The target is a zinc finger protein from the archaeon Thermoproteus, or possibly one domain of it. Its site combines a charged, partly hydrophobic helix near the C-terminus with an arginine-rich helix and a neighboring strand. The binder is an antibody Fv, numbered sequentially along each chain.

Target sequence: MIVFQTDFKCPRCGRLLTFVEDDSAIWLGCDHCLRYVKIDRRGVRRYWNYVQHRVLWRDLLRDLYESFELAVVS

Starting antibody: VH: QVQLVESGAEVKKPGSSVKVSCKASGGSSSSSLLSWVRQAPGQGPEWMGGIDMFADYTKYAPKFQGRVTITADDFAGTVYMELSSLRSEDTAMYYCAKMRRLGRNWVLSVWGKGTTVTVSS VL: QSVLTQPPSVSAAPGQKVTISCSGSSSDIDSAHVSWYQQLPGTAPKLLIYDNNKRPSGIPDRFSGSKSGTSATLGITGLQTGDEADYYCGTSDRRSPLIYVFGGGTKLTVL

This is the structural model for those sequences.
Amino acid sequence: MIVFQTDFKCPRCGRLLTFVEDDSAIWLGCDHCLRYVKIDRRGVRRYWNYVQHRVLWRDLLRDLYESFELAVVS
Amino acid sequence: QVQLVESGAEVKKPGSSVKVSCKASGGSSSSSLLSWVRQAPGQGPEWMGGIDMFADYTKYAPKFQGRVTITADDFAGTVYMELSSLRSEDTAMYYCAKMRRLGRNWVLSVWGKGTTVTVSS
Amino acid sequence: QSVLTQPPSVSAAPGQKVTISCSGSSSDIDSAHVSWYQQLPGTAPKLLIYDNNKRPSGIPDRFSGSKSGTSATLGITGLQTGDEADYYCGTSDRRSPLIYVFGGGTKLTVL
Repeated sequence: MIVFQTDFKCPRCGRLLTFVEDDSAIWLGCDHCLRYVKIDRRGVRRYWNYVQHRVLWRDLLRDLYESFELAVVS
Repeated sequence: QVQLVESGAEVKKPGSSVKVSCKASGGSSSSSLLSWVRQAPGQGPEWMGGIDMFADYTKYAPKFQGRVTITADDFAGTVYMELSSLRSEDTAMYYCAKMRRLGRNWVLSVWGKGTTVTVSS
Repeated sequence: QSVLTQPPSVSAAPGQKVTISCSGSSSDIDSAHVSWYQQLPGTAPKLLIYDNNKRPSGIPDRFSGSKSGTSATLGITGLQTGDEADYYCGTSDRRSPLIYVFGGGTKLTVL
């Protein structure tokens, strides 16, 4: 399990969002608001770059944050 | 710089089903929030449903609930819309559109060129 | 029935100004934050205004938006024949923003 604080701010409370990676998923969420969204590990393959031979983490995190915004702004 | 491409035009008989695909190209090879919108001749656009691929959930307009299914191929980054029990009034242009957060708005920021589905006996 | 109401048509001469209204009456939609779409003949809709009054990159400043209460307004100044199109307001559902709603549309004729 990998856990670190991102530079994305929670739109509800303004605290920095936490990134969590485990065996099955990657999570992004707010520890204060207790809201998280996830991407299944199979979905990470959509961000593989064949030229650079790496996952485009910036694009993945941007898209994951957008899903989080949708989940909490309602 | 995402570009969206729907599959080619289709002609269908009443009572059958159609499955239209939408593939993103340029920039990122995937899209997390995608909607399907149709527009019958001479009418305004009509939101049919949408998918959040990260949350793996879909929403459908009540008018299409039970007839429409939106799915995704996670590996290919392709989204599909299947409409069953086709009727002549389903003849329309069908668009996929990328939803994004802009300001305080959720908007359909990038639209495909659309694909025609014609239902005739 | 549409929950976003627009006049069915408006018209004005080249160089003039026109406004198009959009009003919502349902508590199920986010009528406080609307977007506008332009649909030129034979093309897909294109985002014109978001968050009531903001323009995406590439949209000229003669297109403007405003809001008063639950009513939004699209303004177009210096009308050109190329502005002849259908215009739609849109917004998301208040509780589930993936759900989207369009207004019935307004046909702009430039005479």

All structures and outcomes here are a model's predictions, not laboratory measurements. Each variant is compared with the baseline, the best design so far, which at first is the starting antibody.

Swapping light-chain Arg95 to Ser, in CDR-L3, is predicted to diminish binding. The arginine's backbone hydrogen-bonds to the target's Ser74, whereas the variant cannot be placed reliably on the target. Serine could make the same backbone bond, so this contact does not explain the result.

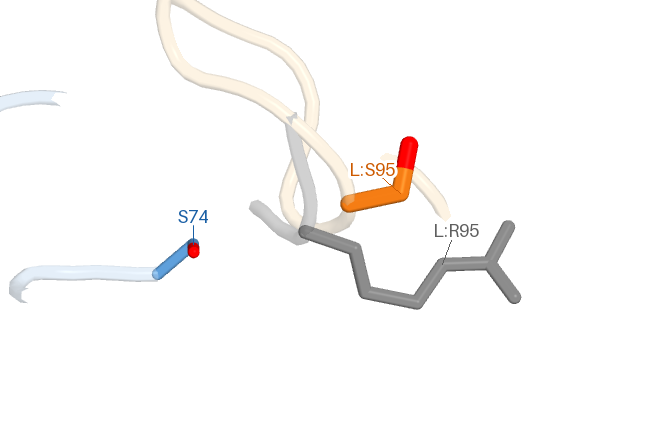
Light-chain Arg95 to Ser, overlaid on the baseline pose near target Ser74, with the old side chain gray, the new one orange and target residues blue. Each close-up shows one of several predicted models, with close polar atoms joined by dashes; only those that persist from model to model count as bonds in the text.

Changing heavy-chain Ser32 to Asn and Arg101 to Asp is computed to be unfavorable. Ser32, in CDR-H1, only grazes the target's Asp63, while Arg101, in CDR-H3, rests against its Glu69. The variant's pose is uncertain. An aspartate beside that glutamate could be repelled, though either swap may be responsible.

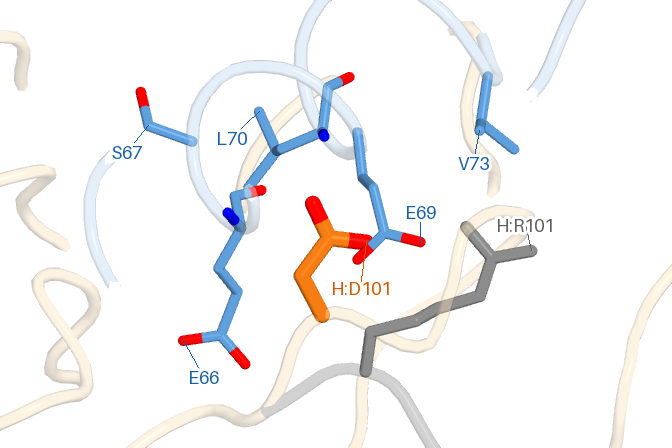
Heavy-chain Arg101 to Asp, overlaid on the baseline pose near target Glu66, Glu69 and Leu70.

With heavy-chain Leu33 to Tyr and Lys98 to Asp, predicted binding is weaker. Leu33, in CDR-H1, lies against the target's Glu66 and Leu70, and Lys98, in CDR-H3, brushes Glu66. No dependable pose emerges. Tyrosine may crowd the helix, or aspartate may add negative charge to an already acidic area.

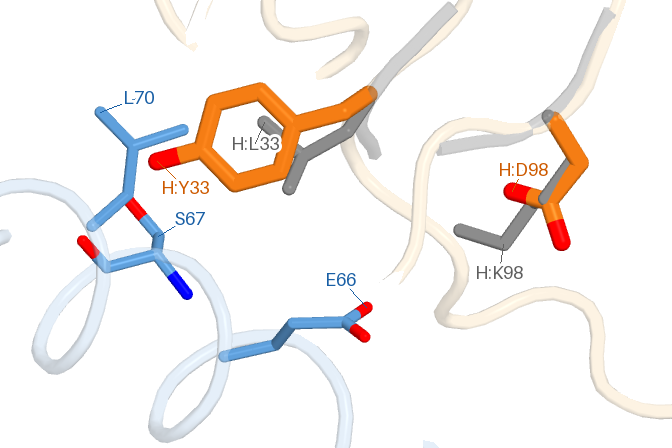
Heavy-chain Leu33 to Tyr and Lys98 to Asp, overlaid on the baseline pose near target Glu66, Ser67 and Leu70.

Heavy-chain Ser32 to Gly with Asp52 to Arg is predicted to be deleterious. Asp52, in CDR-H2, hydrogen-bonds to the target's Ser67 in the baseline, but the variant has no trustworthy placement. Arginine may be too large so near the helix, and glycine may loosen CDR-H1.

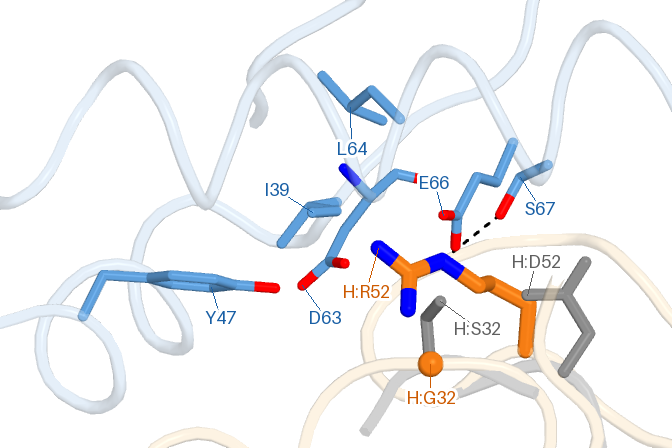
Heavy-chain Asp52 to Arg and Ser32 to Gly, near target Asp63, Leu64, Glu66 and Ser67.

Heavy-chain Ser29 to Asn, in CDR-H1, is predicted to be neutral. Serine hydrogen-bonds to the backbone of the target's Arg46; asparagine makes a backbone-to-backbone bond there and also leans on that residue. Heavy-chain Tyr57 and Phe75 gain contact with target Leu70 and Arg42, respectively, while light-chain Arg95 loses its bond to Ser74. These changes seem to balance, and Ser29 stays.

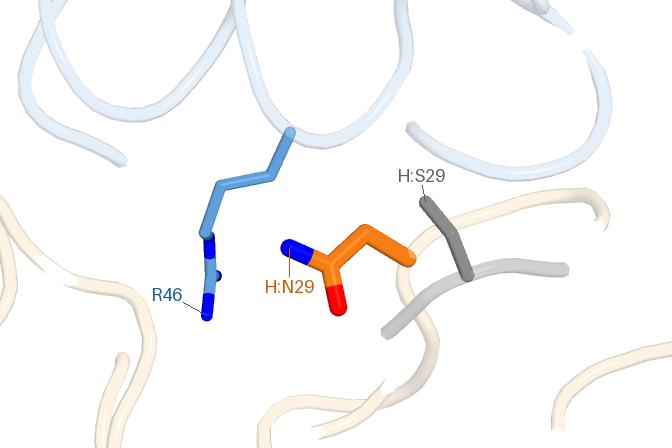
Heavy-chain Ser29 to Asn, beside target Arg46.

A variant combining heavy-chain Ser30 to Ala, Leu33 to Asn and Arg100 to Lys with light-chain Arg94 to Asn is computed to be unfavorable. In the baseline, Ser30 touches the target's Arg46, Arg100 in CDR-H3 forms a salt bridge with its Glu66, and Arg94 has no lasting contact. The new pose is unresolved. A polar asparagine at 33 probably suits target Leu70 poorly, but the four effects cannot be separated.

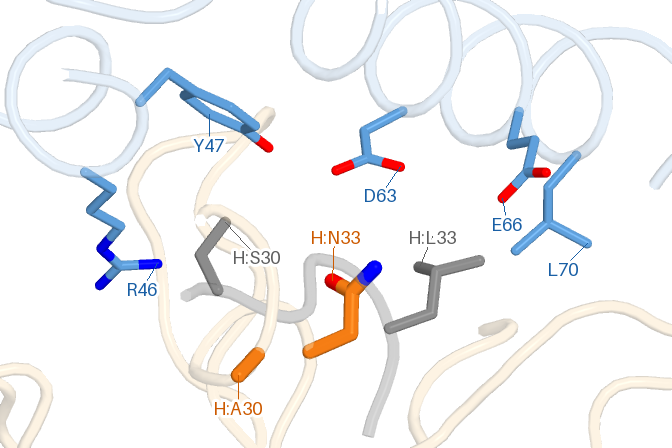
Heavy-chain Ser30 to Ala and Leu33 to Asn, near target Arg46, Glu66 and Leu70.

On its own, heavy-chain Arg101 to Gln is predicted to diminish binding. The arginine lies against the target's Glu69, and with glutamine the model finds no convincing pose. Glutamine is uncharged, so repulsion cannot be the cause. The position more likely needs arginine's positive charge or reach. The starting antibody remains the baseline.

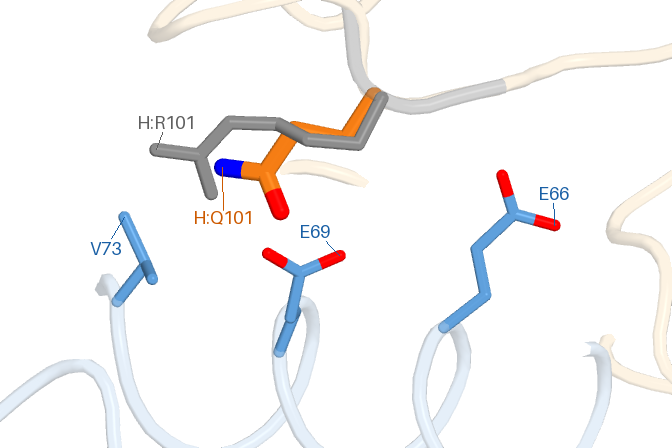
Heavy-chain Arg101 to Gln, overlaid on the baseline pose near target Glu66, Glu69 and Val73.

Heavy-chain Leu33 to Ile is predicted to boost binding greatly. Both side chains sit against the target's Glu66 and Leu70, so the differences appear elsewhere. Heavy-chain Asp52 now presses on target Ser67 and Leu70, and Phe54 in CDR-H2 gains a backbone-to-backbone hydrogen bond with Lys38 in the target's strand. Phe54 loses contact with Tyr47, and light-chain Arg95 loses its bond to Ser74.

Isoleucine is about as large and hydrophobic as leucine but branches closer to the backbone, which may let the neighboring loop seat better. This variant becomes the baseline.

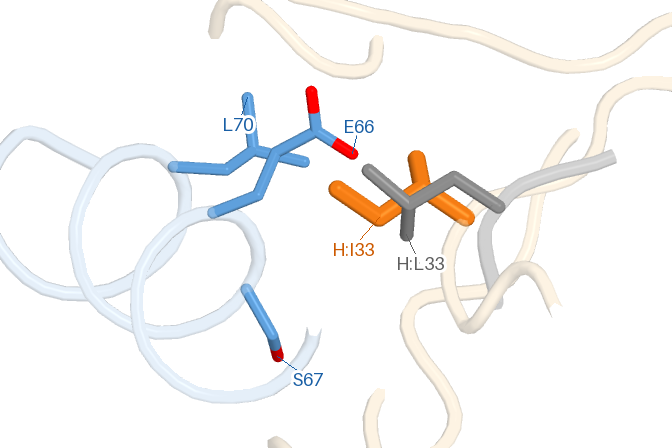
Heavy-chain Leu33 to Ile, beside target Glu66, Ser67 and Leu70.

Pairing heavy-chain Ser32 to Pro with Asp52 to Ala is predicted to be beneficial. Proline settles against the target's Asp63, which serine only skimmed. Alanine gives up the hydrogen bond to Ser67 and keeps just a light touch on Leu70, while heavy-chain Tyr57 leaves target Ala71. Proline may stiffen CDR-H1, and alanine may avoid the cost of burying a charge, but neither is tested alone. Both swaps enter the baseline.

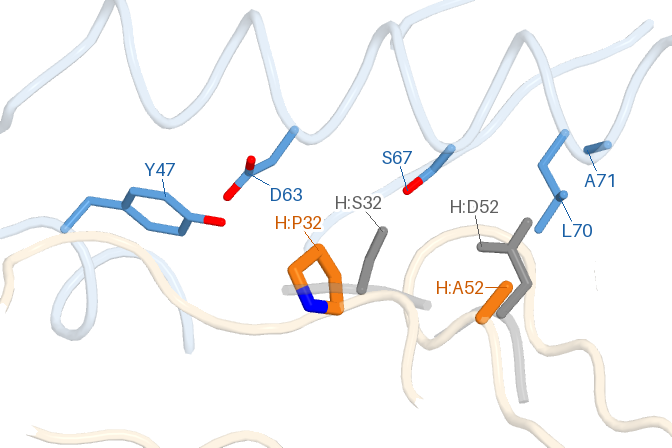
Heavy-chain Asp52 to Ala and Ser32 to Pro, near target Asp63, Ser67 and Leu70.

Predicted binding is weaker with heavy-chain Ser30 to Arg and Ala55 to Val. Arginine trades serine's hydrogen bond to the target's Tyr47 for a backbone bond to Asp63, and lies against Arg46 and Tyr47. Valine, in CDR-H2, contacts target Val37 and Ala71 more fully than alanine does. However, heavy-chain Ile33 and Arg100 both stop packing against Glu66. The added bulk may shift the antibody, gaining peripheral contacts at the expense of central ones.

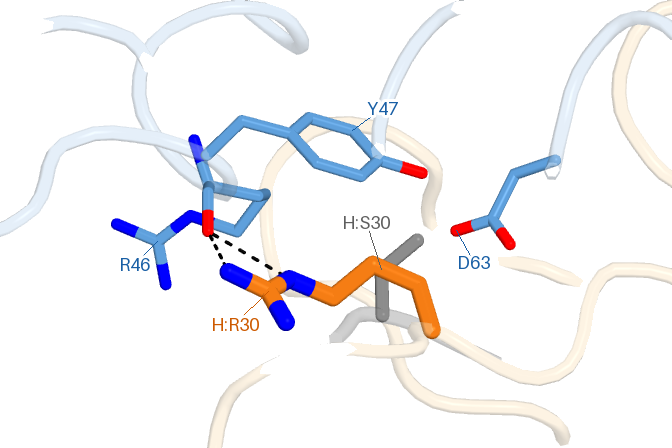
Heavy-chain Ser30 to Arg, near target Arg46, Tyr47 and Asp63.

The single swap of light-chain Pro97 to Met, in CDR-L3, is computed to be unfavorable. Proline covers the target's Leu70 and Val73. Methionine exchanges that packing for a backbone hydrogen bond to Ser74, and heavy-chain Arg100 fits less closely against Glu66. The rigid ring probably helps shape the loop against the hydrophobic end of the helix.

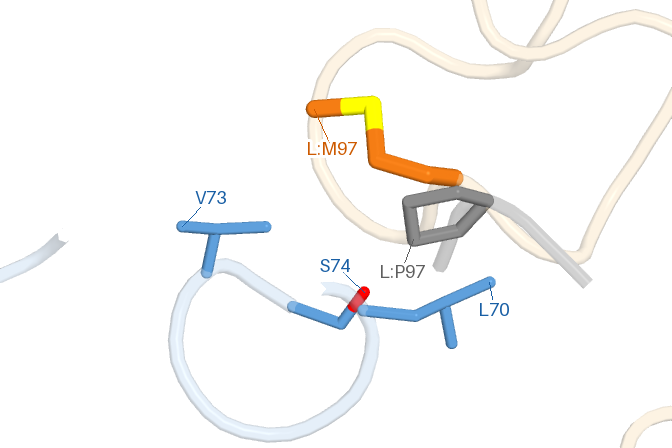
Light-chain Pro97 to Met, near target Leu70, Val73 and Ser74.

Heavy-chain Arg101 to His and Trp106 to Val, together with light-chain Arg95 to Glu and Pro97 to Leu, are predicted to diminish binding sharply. In the baseline, Arg101 contacts the target's Glu66 and forms a salt bridge with Glu69; histidine only hydrogen-bonds to and rests on Glu69. Trp106, in CDR-H3, spans Glu66, Glu69 and Leu70, whereas valine scarcely reaches Leu70. Leu97 preserves proline's contacts, and position 95 stays marginal. Heavy-chain Arg100 also loses its salt bridge to Glu66, suggesting that a weakened CDR-H3 grip is the main cost.

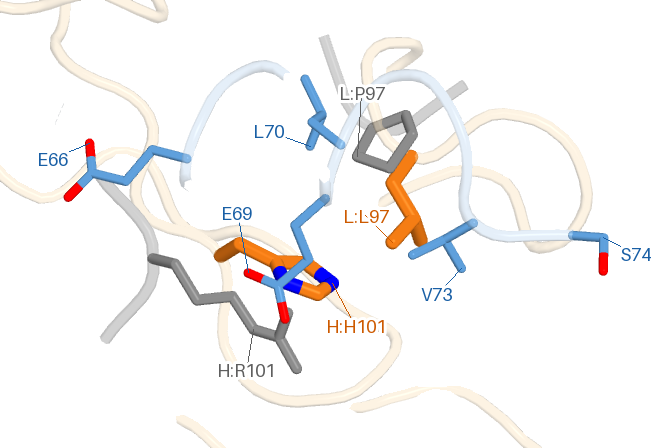
Light-chain Pro97 to Leu and heavy-chain Arg101 to His, near target Glu66, Glu69, Leu70 and Val73.

Swapping heavy-chain Ser28 to Asp and Arg100 to His is predicted to be deleterious. Asp28, in CDR-H1, forms a salt bridge with the target's Arg62, and removing Arg100 relieves a close approach of positive charges there. Yet histidine hardly meets Glu66, so that salt bridge disappears, along with heavy-chain Ile33's packing on Glu66 and Arg101's backbone bond to it. Holding Glu66 seems to matter more than complementing Arg62.

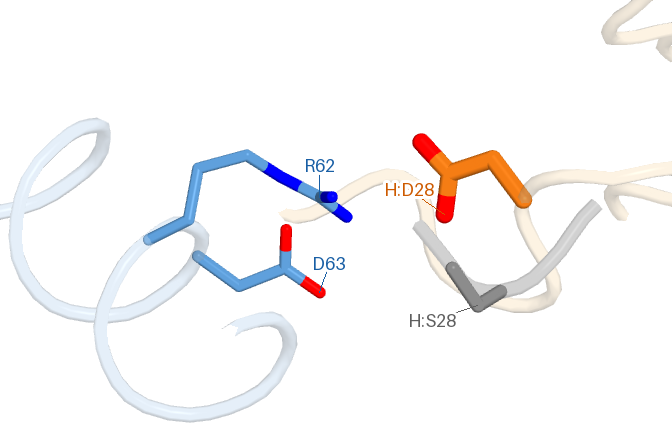
Heavy-chain Ser28 to Asp near target Arg62 and Asp63, with the baseline overlaid on the variant's pose.

With heavy-chain Ser30 to His, Met99 to His and Trp106 to Ser, plus light-chain Pro97 to Val, predicted binding is much weaker. His30 adds hydrogen bonds with the target's Arg46 and Asp63. But His99 loses methionine's faint touch on Glu66, Ser106 keeps none of tryptophan's contacts, and Val97 reaches Leu70 but not Val73. Heavy-chain Arg100 again parts from Glu66. A small residue at 106 may leave CDR-H3 unsupported, although the other swaps could contribute.

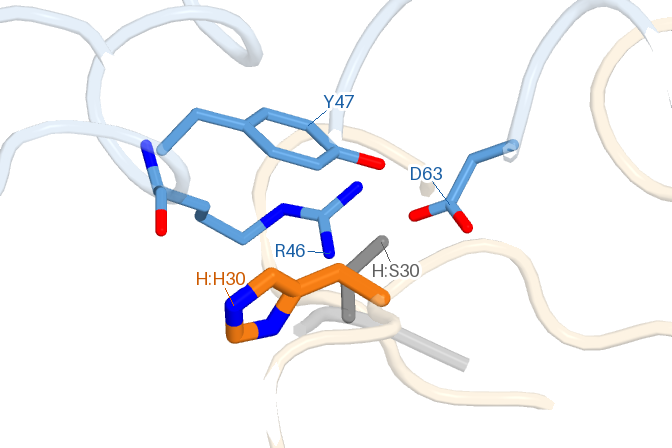
Heavy-chain Ser30 to His, near target Arg46, Tyr47 and Asp63.

Heavy-chain Leu34 to Ser, Met53 to Glu and Trp106 to Phe, combined with light-chain Ser96 to Asn, are predicted to boost binding. Glu53, in CDR-H2, forms a salt bridge with the target's Arg46, where methionine had no stable contact. Asn96, in CDR-L3, turns a glancing touch on Ser74 into a hydrogen bond. Phe106 retains only the packing on Leu70, and position 34 stays off the interface.

Heavy-chain Arg100 now bridges to target Asp63 as well as Glu66, and Ser29 replaces Ser30 against Tyr47, though Tyr57 loses a hydrogen bond to Ser74. Better charge pairing, with an aromatic ring kept at 106, plausibly explains the gain, but no swap can take sole credit. All four are kept.

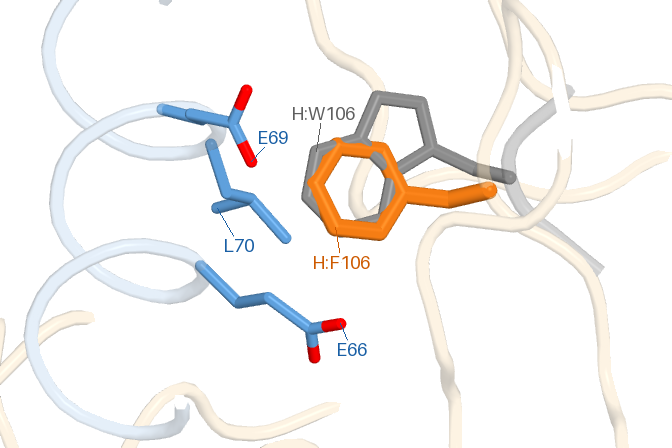
Heavy-chain Trp106 to Phe, near target Glu66, Glu69 and Leu70.

This variant is the best overall, with a confidently modeled interface and far stronger predicted binding than the start. It carries heavy-chain Pro32, Ile33, Ser34, Ala52, Glu53 and Phe106, and light-chain Asn96.

Final antibody: VH: QVQLVESGAEVKKPGSSVKVSCKASGGSSSSPISSWVRQAPGQGPEWMGGIAEFADYTKYAPKFQGRVTITADDFAGTVYMELSSLRSEDTAMYYCAKMRRLGRNFVLSVWGKGTTVTVSS VL: QSVLTQPPSVSAAPGQKVTISCSGSSSDIDSAHVSWYQQLPGTAPKLLIYDNNKRPSGIPDRFSGSKSGTSATLGITGLQTGDEADYYCGTSDRRNPLIYVFGGGTKLTVL

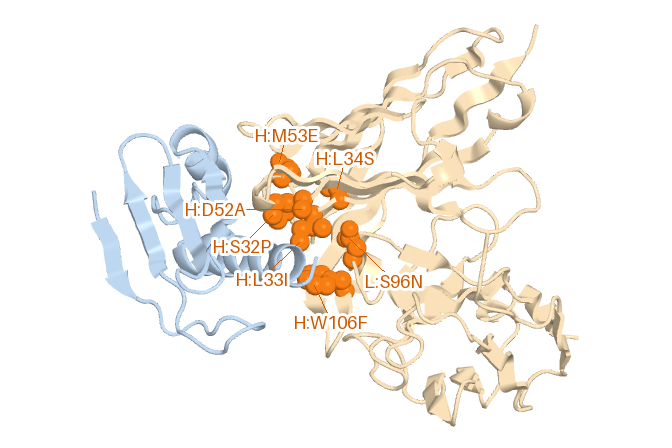
The final complex, with the target pale blue, the antibody pale orange and the changed side chains as orange spheres.

For this target, the predictions favor a binder that matches both the acidic and the hydrophobic parts of the C-terminal helix. Heavy-chain Arg100 and Arg101 supply long, positive side chains for target Asp63, Glu66 and Glu69. Heavy-chain Ile33, Tyr57 and an aromatic residue at 106 join light-chain Leu98 around Leu70, while light-chain Pro97 covers Val73. Heavy-chain Phe54, never swapped, sits between the two helices and the strand. Heavy-chain Pro32, a small residue at 52, an acidic residue at 53 facing target Arg46, and light-chain Asn96 are also favored, though only as parts of combinations.

The predictions argue against replacing either of those two arginines or light-chain Pro97. With less certainty, they disfavor a very small residue at heavy-chain 106, tyrosine or asparagine at 33, and bulk at 30 or 52. Extra contacts at the rim are not expected to make up for a looser hold on the target's Glu66 and Leu70.